# Side-chain variants of a minibinder against Bacillus subtilis YlxP

The site on YlxP, an uncharacterized protein from Bacillus subtilis, posed a problem of mixed chemistry. Its strands presented aliphatic and aromatic side chains alongside serines and charged residues, so a helical binder had to cover a nonpolar surface while accommodating groups that ordinarily interact with water. All structures and binding outcomes described here were computed, not measured.

Target sequence: MIGFAECECIIYDAGSLKEKRAVLKRILTRVQNKFNVSISEIGYQDTWQRTSFGIAAVSSSRVQTEKELQRVLAFIDSFPEIERTITRTEWF

Starting minibinder, 71 residues: HNMSKKEKEELAALEEKKARKFAKVILKAILDNNAPDVIDEVQENLAEYFKDKNINVDVQKALDEVMEARR

The predicted pose of the binder on its target:
């Protein structure tokens, strides 16, 4: 069972793409270290104030996969530099 | 829609780029979890998913890119 979540966020107080990318690198690294998921920026690469994360999780159980995705989203919500706005999920 | 031809082409390019990254995230998760047996089925499902949205994406190229990055 493959679960996918797209997570759009606003990035506070980024004054350049370089500042944005530093924030994203820290978030991506911490998510990758804490969870067994694939995560990457999939949209808004050229915009300072926005990002979109794509997150994929694989397990034998839809319930467990959904729980892992929700834990990742909650962890992303813990970063004060960003605010999650739109979240959608797809199953494959 | 009041978008110019150039703006429509730029939007389509951004949608294709996003769709390719979308596909790569999923394909990477499959490979990271040592589940290669489902790759063909998922490639077909991704192609159908984006076709239904009228987004042109080369899912095989996305897989090739994920495999190259893993070397």
């Amino acid at each position: 069972m493959i679960g996918f979540a797209e997570c759009e966020c606003i990035i506070y107080d980024a004054g350049s793409l370089k500042e944005k990318r530093a924030v994203l690198k820290r978030i991506l690294t911490r998510v990758q270290n804490k969870f067994n998921v694939s995560i990457s920026e999939i949209g808004y690469q050229d915009t300072w104030q926005r990002t979109s994360f794509g997150i994929a999780a694989v397990s034998s159980s839809r319930v467990q996969t959904e729980k892992e995705l929700q834990r990742v989203l909650a962890f992303i919500d813990s970063f004060p530099e960003i605010e999650r706005t739109i979240t959608r999920t797809e199953w494959f | 829609h009041n978008m110019s031809k150039k703006e429509k082409e730029e939007l389509a390019a951004l949608e294709e780029k996003k769709a390719r990254k979308f596909a790569k995230v999923i394909l990477k998760a499959i490979l990271d979890n040592n589940a290669p047996d489902v790759i063909d089925e998922v490639q077909e499902n991704l192609a159908e998913y984006f076709k239904d949205k009228n987004i042109n994406v080369d899912v095989q190229k996305a897989l090739d890119e994920v495999m190259e990055a893993r070397r």

In the starting model, the binder's first helix ran from target Glu6 and Ile42, across Phe4 and Ala56, to Ile2, Val58 and Asn36. Its second helix met target Ile2, Phe92, Glu90 and Arg88. Each variant was made from the running best and compared with it. All edited positions belong to the binder.

## 1. Positions 21 and 22

The first variant carried leucine in place of Lys21 and threonine in place of Phe22. Lys21 had rested against target Ile42 and Gln45, and Phe22 against Phe4 and Phe92.

All told, it was predicted to bind slightly more strongly, and it became the running best. Leu21 retained only target Ile42, Thr22 retained only Phe4, and binder Val25 left Phe4. Leucine may have suited the nonpolar Ile42 better than lysine, but neither edit was tested alone.

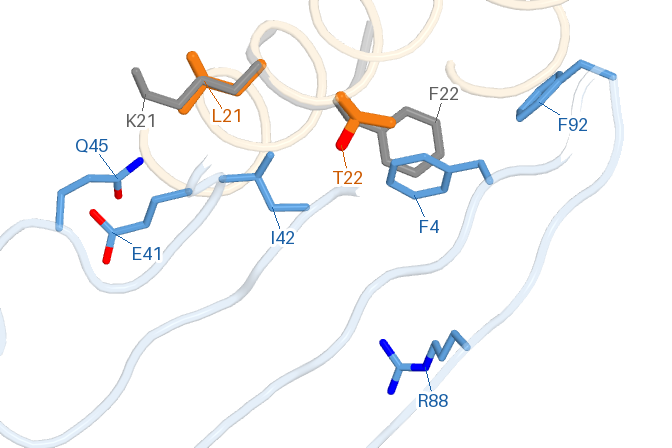
Leucine in place of Lys21 and threonine in place of Phe22, with old side chains gray, new ones orange, and target residues including Phe4, Ile42, Gln45 and Phe92 blue. Throughout, dashed lines are the polar contacts of just the one model drawn; the description keeps to bonds found in a majority of the models.

## 2. Positions 49 and 56

Lysine was put in place of Tyr49 and glutamate in place of Asn56. Tyr49 had lain against target Glu90 and Phe92, hydrogen-bonding to the former; Asn56, in a loop, had no lasting target contact.

Against the running best, the variant lost on predicted affinity and was dropped. Lys49 touched only target Phe92, Glu56 found no partner, and binder Val42 left target Ile2. Poorer coverage of Glu90 may have contributed, although the paired edits left the cause open.

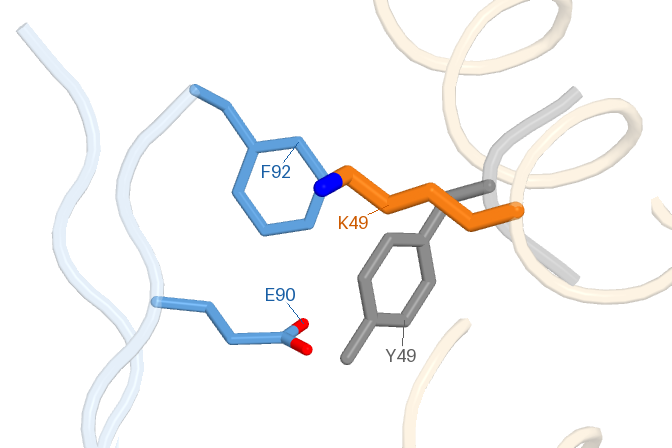
Lysine in place of Tyr49, with target Glu90 and Phe92.

## 3. Position 26

The sole edit was tyrosine in place of Ile26, a first-helix residue seated on target Phe4 and Phe92.

Computed affinity worsened greatly, and isoleucine stayed. No reliable binding pose emerged, so new contacts could not be assigned. The larger, hydroxyl-bearing ring plausibly fitted poorly against the target's aromatic side chains.

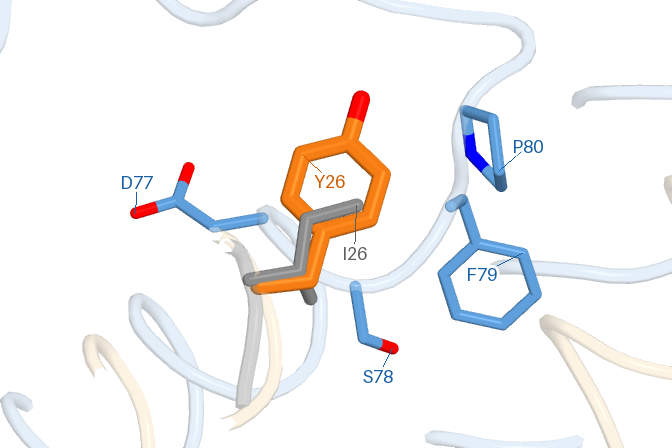
Tyrosine in place of Ile26, with the old binder laid onto the new pose and target Asp77, Ser78, Phe79 and Pro80 drawn.

## 4. Positions 28 and 49

This variant had arginine in place of Lys28 and phenylalanine in place of Tyr49. Lys28 had grazed target Ser38, while Tyr49 had covered Glu90 and Phe92.

The edits left predicted affinity about as it was and were not kept. Arg28 hydrogen-bonded to target Ser38, Ser40 and the Ile39 backbone; Phe49 preserved the ring contacts without the hydrogen bond to Glu90. Either the changes offset each other or these bonds, competing with water, were worth little.

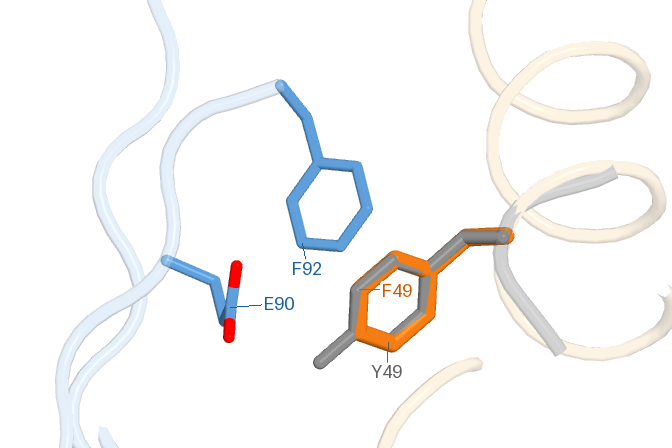
Phenylalanine in place of Tyr49, with target Glu90 and Phe92.

## 5. Positions 13 and 49

Lysine was introduced in place of both Ala13, which had no stable target contact, and Tyr49, the partner of target Glu90 and Phe92.

On balance, the modelled variant probably bound more weakly, and it was set aside. Lys13 stayed off the target. Lys49 formed a salt bridge with target Glu90 but lost Phe92, suggesting that an ion pair might not fully repay the loss of the ring.

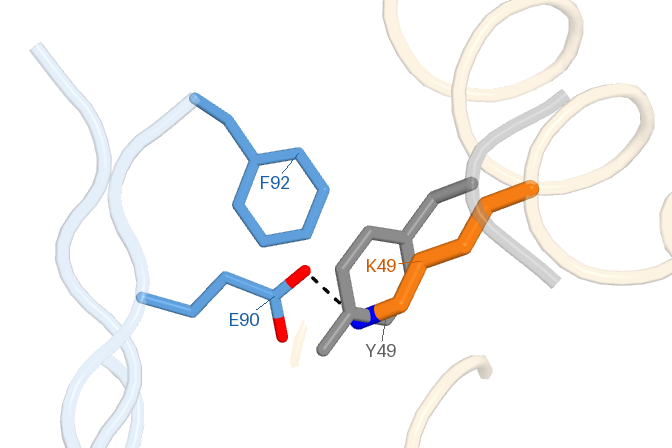
Lysine in place of Tyr49, shown with target Glu90 and Phe92.

## 6. Positions 13, 15 and 49

Lysines in place of Ala13 and Tyr49 were joined by isoleucine in place of Glu15. Of the old residues, only Tyr49 had consistently engaged the target, at Glu90 and Phe92.

This variant roughly tied with the running best on predicted affinity and was not adopted. Lys49 paired with target Glu90 but lay near the like-charged Arg88, while Lys13 and Ile15 remained outside the interface. Ile15 may have compensated indirectly, but the contacts did not explain the difference from variant 5.

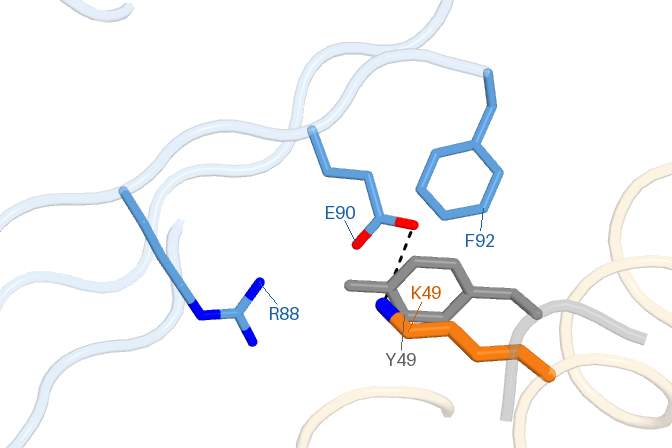
Lysine in place of Tyr49, with target Arg88, Glu90 and Phe92.

## 7. Positions 22 and 30

The edits were methionine in place of Thr22 and tyrosine in place of Ile30. The old residues had touched target Phe4 and Ile2, respectively.

Modelled affinity worsened, and both edits were discarded. Met22 reached target Phe92 as well as Phe4, and Tyr30 stayed on Ile2, but binder Asn33 and Val42 lost target Val58 and Ile2, respectively. The bulky tyrosine may have displaced its neighbors, though its effect was not separated from that of methionine.

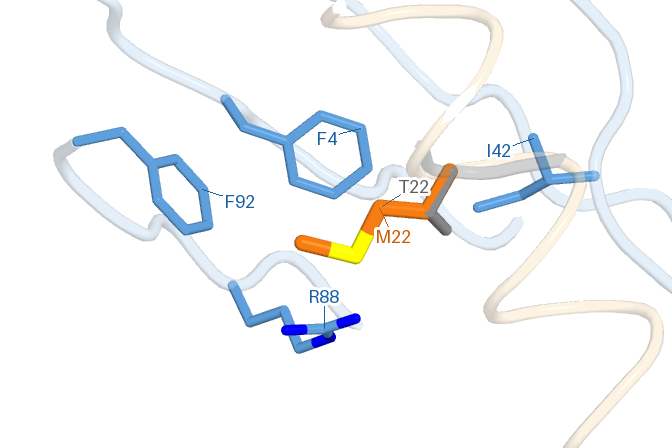
Methionine in place of Thr22, with target Phe4, Ile42, Arg88 and Phe92.

## 8. Positions 49 and 71

Lysine in place of Tyr49 was combined with glutamine in place of Arg71. Tyr49 had covered target Glu90 and Phe92; the terminal Arg71 had no regular target partner.

The pair left expected affinity essentially unchanged and was not carried forward. Lys49 lay against target Glu90 in a salt bridge, close to Arg88, and Gln71 remained free. The ion pair or the terminal edit may have offset the missing ring.

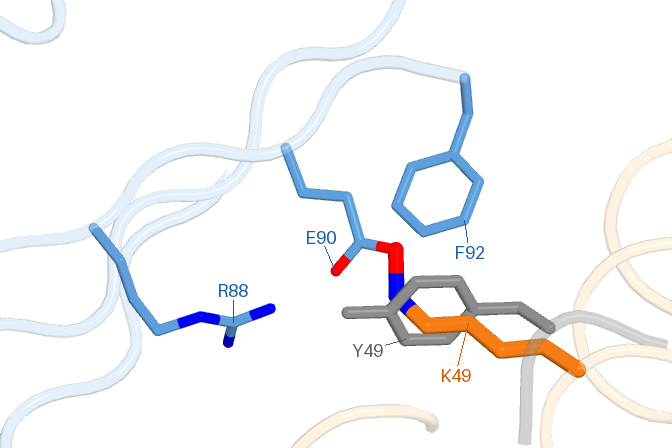
Lysine in place of Tyr49, beside target Arg88, Glu90 and Phe92.

## 9. Positions 38, 45 and 71

This variant carried leucine in place of Val38 and glutamate in place of Asn45, both in the second helix, with glutamine in place of Arg71. None of the old residues had persistently touched the target.

All told, it was predicted to bind more strongly and became the running best. Only Glu45 gained a contact, against target Phe92. Its longer side chain may have covered more of that ring, and both leucine and glutamate favor helices more than the residues they replaced, but no single edit could be credited.

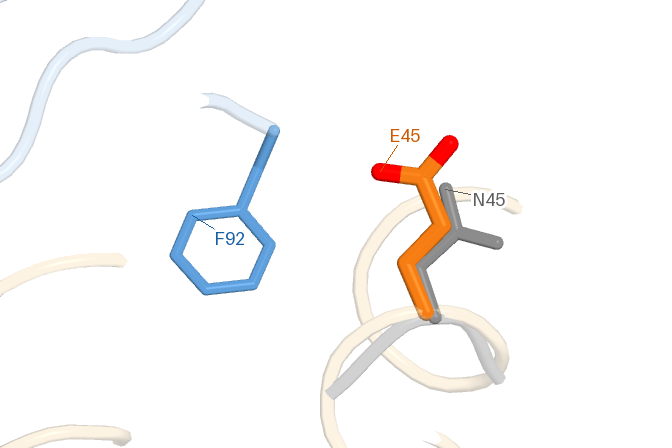
Glutamate in place of Asn45, with target Phe92.

## 10. Positions 36 and 54

Alanine was put in place of Pro36, in the second helix, and glycine in place of the loop residue Asn54. Neither position had held a target contact.

Against the running best, the variant about tied on computed affinity and was not retained. The new residues also stayed off the target. Binder Val42 and Glu45 lost target Ile2 and Phe92, respectively, and binder Lys53 approached target Arg88, without an evident net cost.

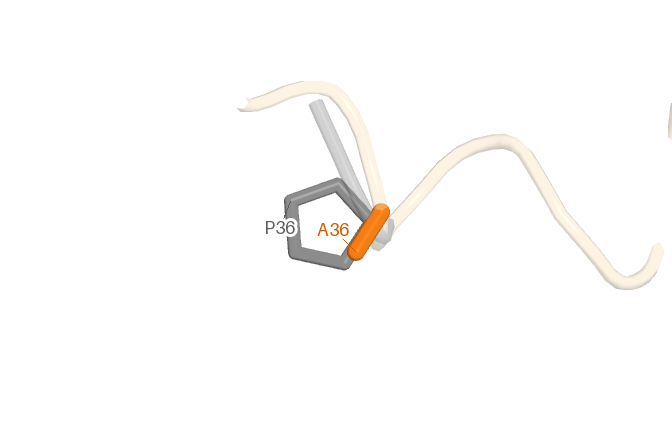
Alanine in place of Pro36, with no target residue near enough to draw.

## 11. Position 27

The only edit was phenylalanine in place of Leu27, a first-helix residue without sustained target contact.

Predicted affinity improved, and this variant became the running best. Phe27 made no sustained contact either, so the interface offered no explanation. The larger ring may have improved packing within the binder and steadied its binding face.

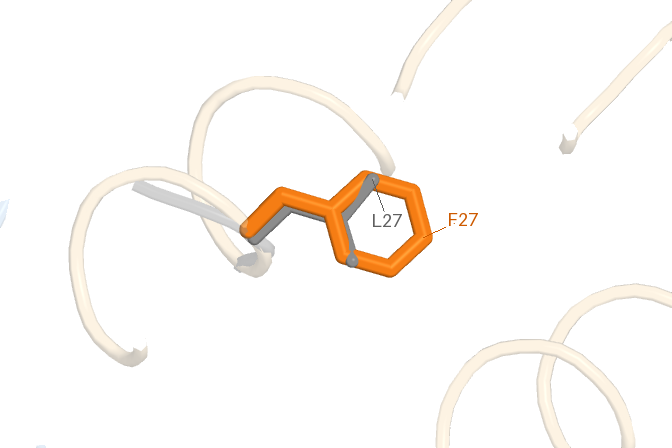
Phenylalanine in place of Leu27, with no target residue close enough to appear.

## 12. Position 26

Tyrosine in place of Ile26 was tested on the updated running best, where the isoleucine had touched target Ile2, Phe4 and Phe92.

The edit weakened modelled affinity and was dropped. Tyr26 reached the same residues, but binder Val42 left target Ile2 and binder Tyr49 lost its hydrogen bond to target Glu90. Together with variant 3, this suggested that tyrosine was too large or too polar for this nonpolar patch.

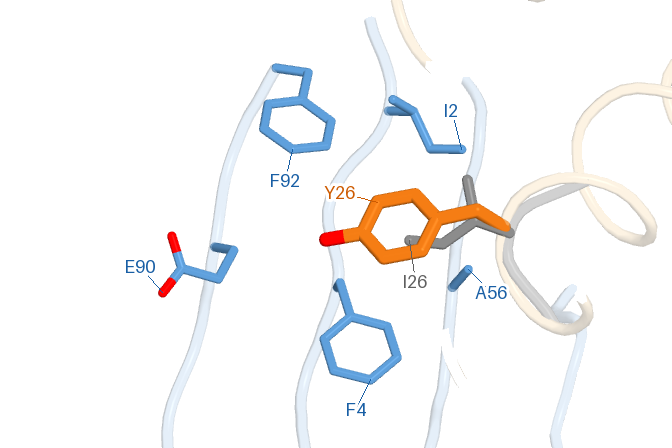
Tyrosine in place of Ile26, with target Ile2, Phe4, Ala56, Glu90 and Phe92.

## 13. Position 30

This variant had phenylalanine in place of Ile30, which had rested on target Ile2.

Overall, it was predicted to bind far more weakly, and isoleucine was retained. Phe30 touched target Ile2 and Val58, but binder Asn33 lost Val58, binder Glu45 lost target Phe92, and binder Tyr49 no longer hydrogen-bonded to target Glu90. The ring probably shifted the fit of both helices, consistent with the result for the variant bearing tyrosine here.

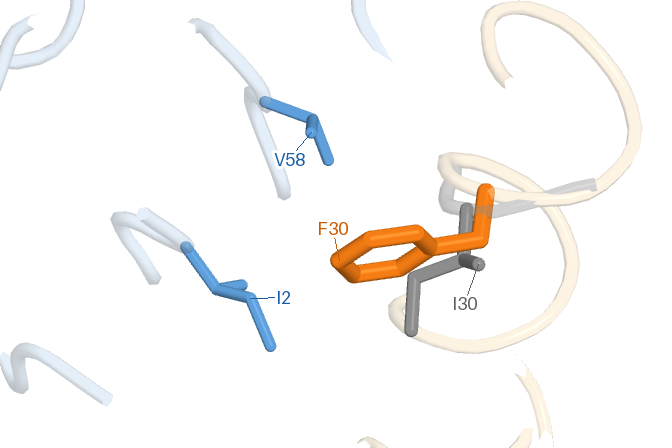
Phenylalanine in place of Ile30, with target Ile2 and Val58.

## 14. Positions 18, 28 and 45

The edits were valine in place of Lys18, histidine in place of Lys28 and phenylalanine in place of Glu45. Lys18 had formed a salt bridge with target Glu6 and leaned on Ile42, near Arg88. Lys28 had brushed target Ser38 and Ser40, and Glu45 had touched target Phe92.

Against the running best, the variant lost heavily on predicted affinity and was discarded. Val18 scarcely reached target Glu6 or Ile42, and His28 only grazed target Ser38. Phe45 sat on target Phe92, which binder Tyr49 no longer touched. Loss of the salt bridge was a plausible cause, though it was not isolated.

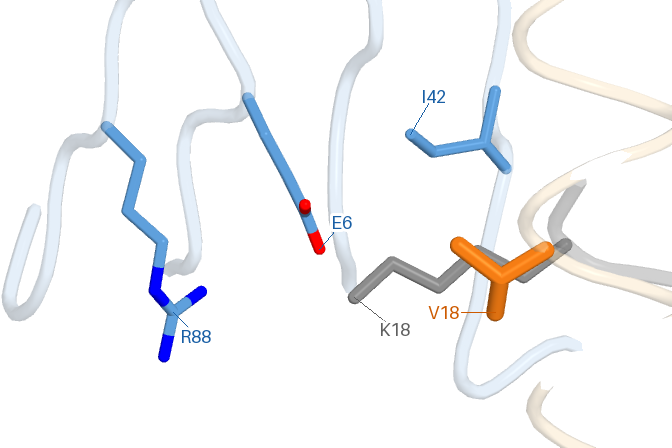
Valine in place of Lys18, with target Glu6, Ile42 and Arg88.

## 15. Positions 21 and 22

Methionine was put in place of Leu21 and phenylalanine in place of Thr22. The old residues had contacted target Ile42 and Phe4, respectively.

Computed affinity was roughly maintained, and the running best stood. Met21 kept target Ile42, while Phe22 covered target Phe4 and Phe92. The tie despite restoring Phe22 hinted that the slight gain in variant 1 owed more to replacing Lys21.

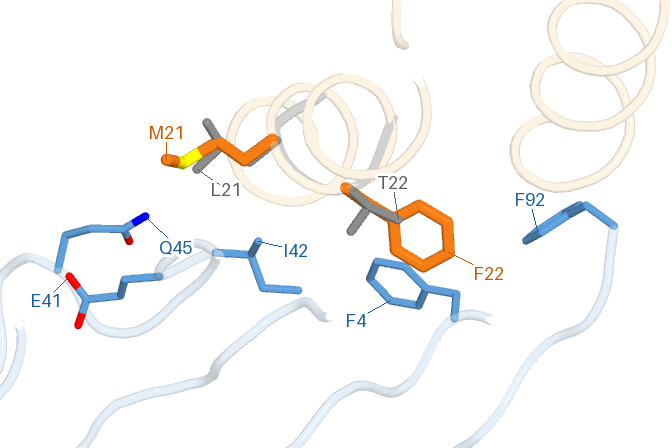
Methionine in place of Leu21 and phenylalanine in place of Thr22, with target residues including Phe4, Ile42 and Phe92.

## 16. Position 49

Phenylalanine in place of Tyr49 was tested alone. The tyrosine had covered target Glu90 and Phe92 and hydrogen-bonded to Glu90.

The edit left predicted affinity much as it was and was not adopted. Phe49 kept both ring contacts, while binder Val42 left target Ile2. The hydroxyl and its hydrogen bond therefore appeared to contribute little.

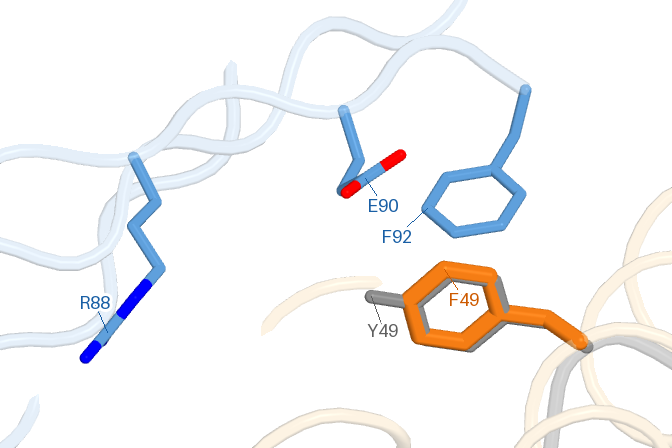
Phenylalanine in place of Tyr49, with target Arg88, Glu90 and Phe92.

## 17. Position 49

Lysine in place of Tyr49 was also tested alone, replacing the ring that had lain on target Glu90 and Phe92.

All told, the variant was predicted to bind more weakly, and tyrosine stayed. Lys49 formed a salt bridge with target Glu90 but missed Phe92, and binder Leu38 took over from Val42 on target Ile2. Aromatic packing seemed more valuable than the ion pair, although the ties in variants 6 and 8 suggested that the cost depended on the surrounding sequence.

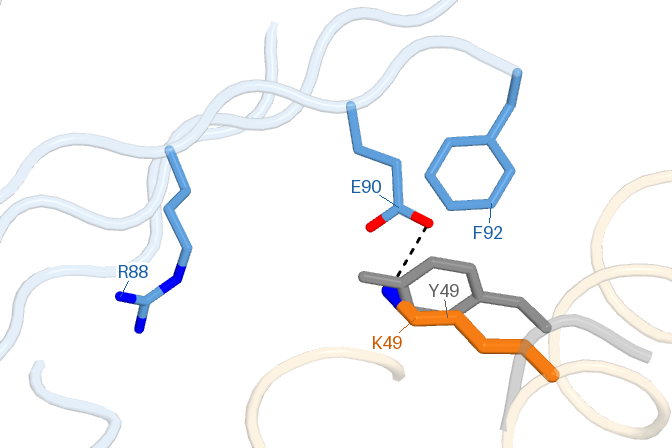
Lysine in place of Tyr49, shown with target Arg88, Glu90 and Phe92.

## The overall best design and the target's preferences

Variant 11 was the overall best, with far stronger predicted binding than the start. It carried Leu21, Thr22, Phe27, Leu38, Glu45 and Gln71.

Final sequence: HNMSKKEKEELAALEEKKARLTAKVIFKAILDNNAPDLIDEVQEELAEYFKDKNINVDVQKALDEVMEARQ

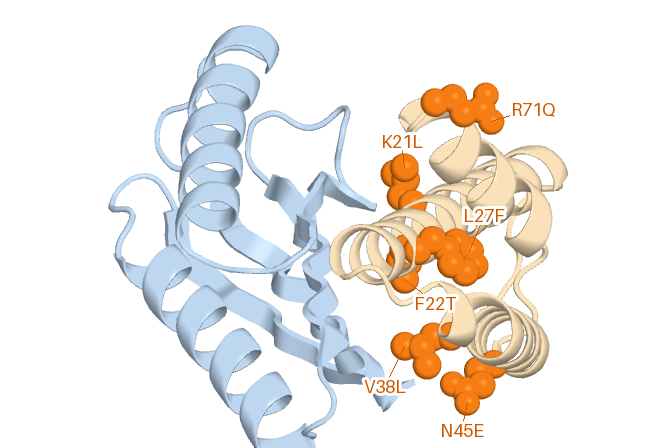
The whole final complex, with the target pale blue, the binder pale orange and side chains differing from the start as orange spheres.

In its confidently predicted interface, binder Val25, Ile26, Ala29 and Ile30 covered the nonpolar patch formed by target Ile2, Phe4, Ile55, Ala56 and Phe92. Binder Val42 added to the coverage of Ile2, and binder Glu45, Leu46 and Tyr49 to that of Phe92. Hydrogen bonds joined binder Val25 and Asn33 to target Ser38 and Asn36, respectively.

The predictions favored compact aliphatic side chains at binder positions 26 and 30, and an aromatic ring, with or without a hydroxyl, at 49. Less directly, they supported lysine at 18 opposite target Glu6 and a nonpolar residue at 21 against target Ile42, while 22 accepted threonine or phenylalanine. They also favored Phe27, outside the interface, and Leu38, Glu45 and Gln71 as a group. They argued against tyrosine at 26, aromatic bulk at 30 and, less consistently, lysine at 49. Additional hydrogen bonds or salt bridges did not by themselves ensure stronger predicted binding.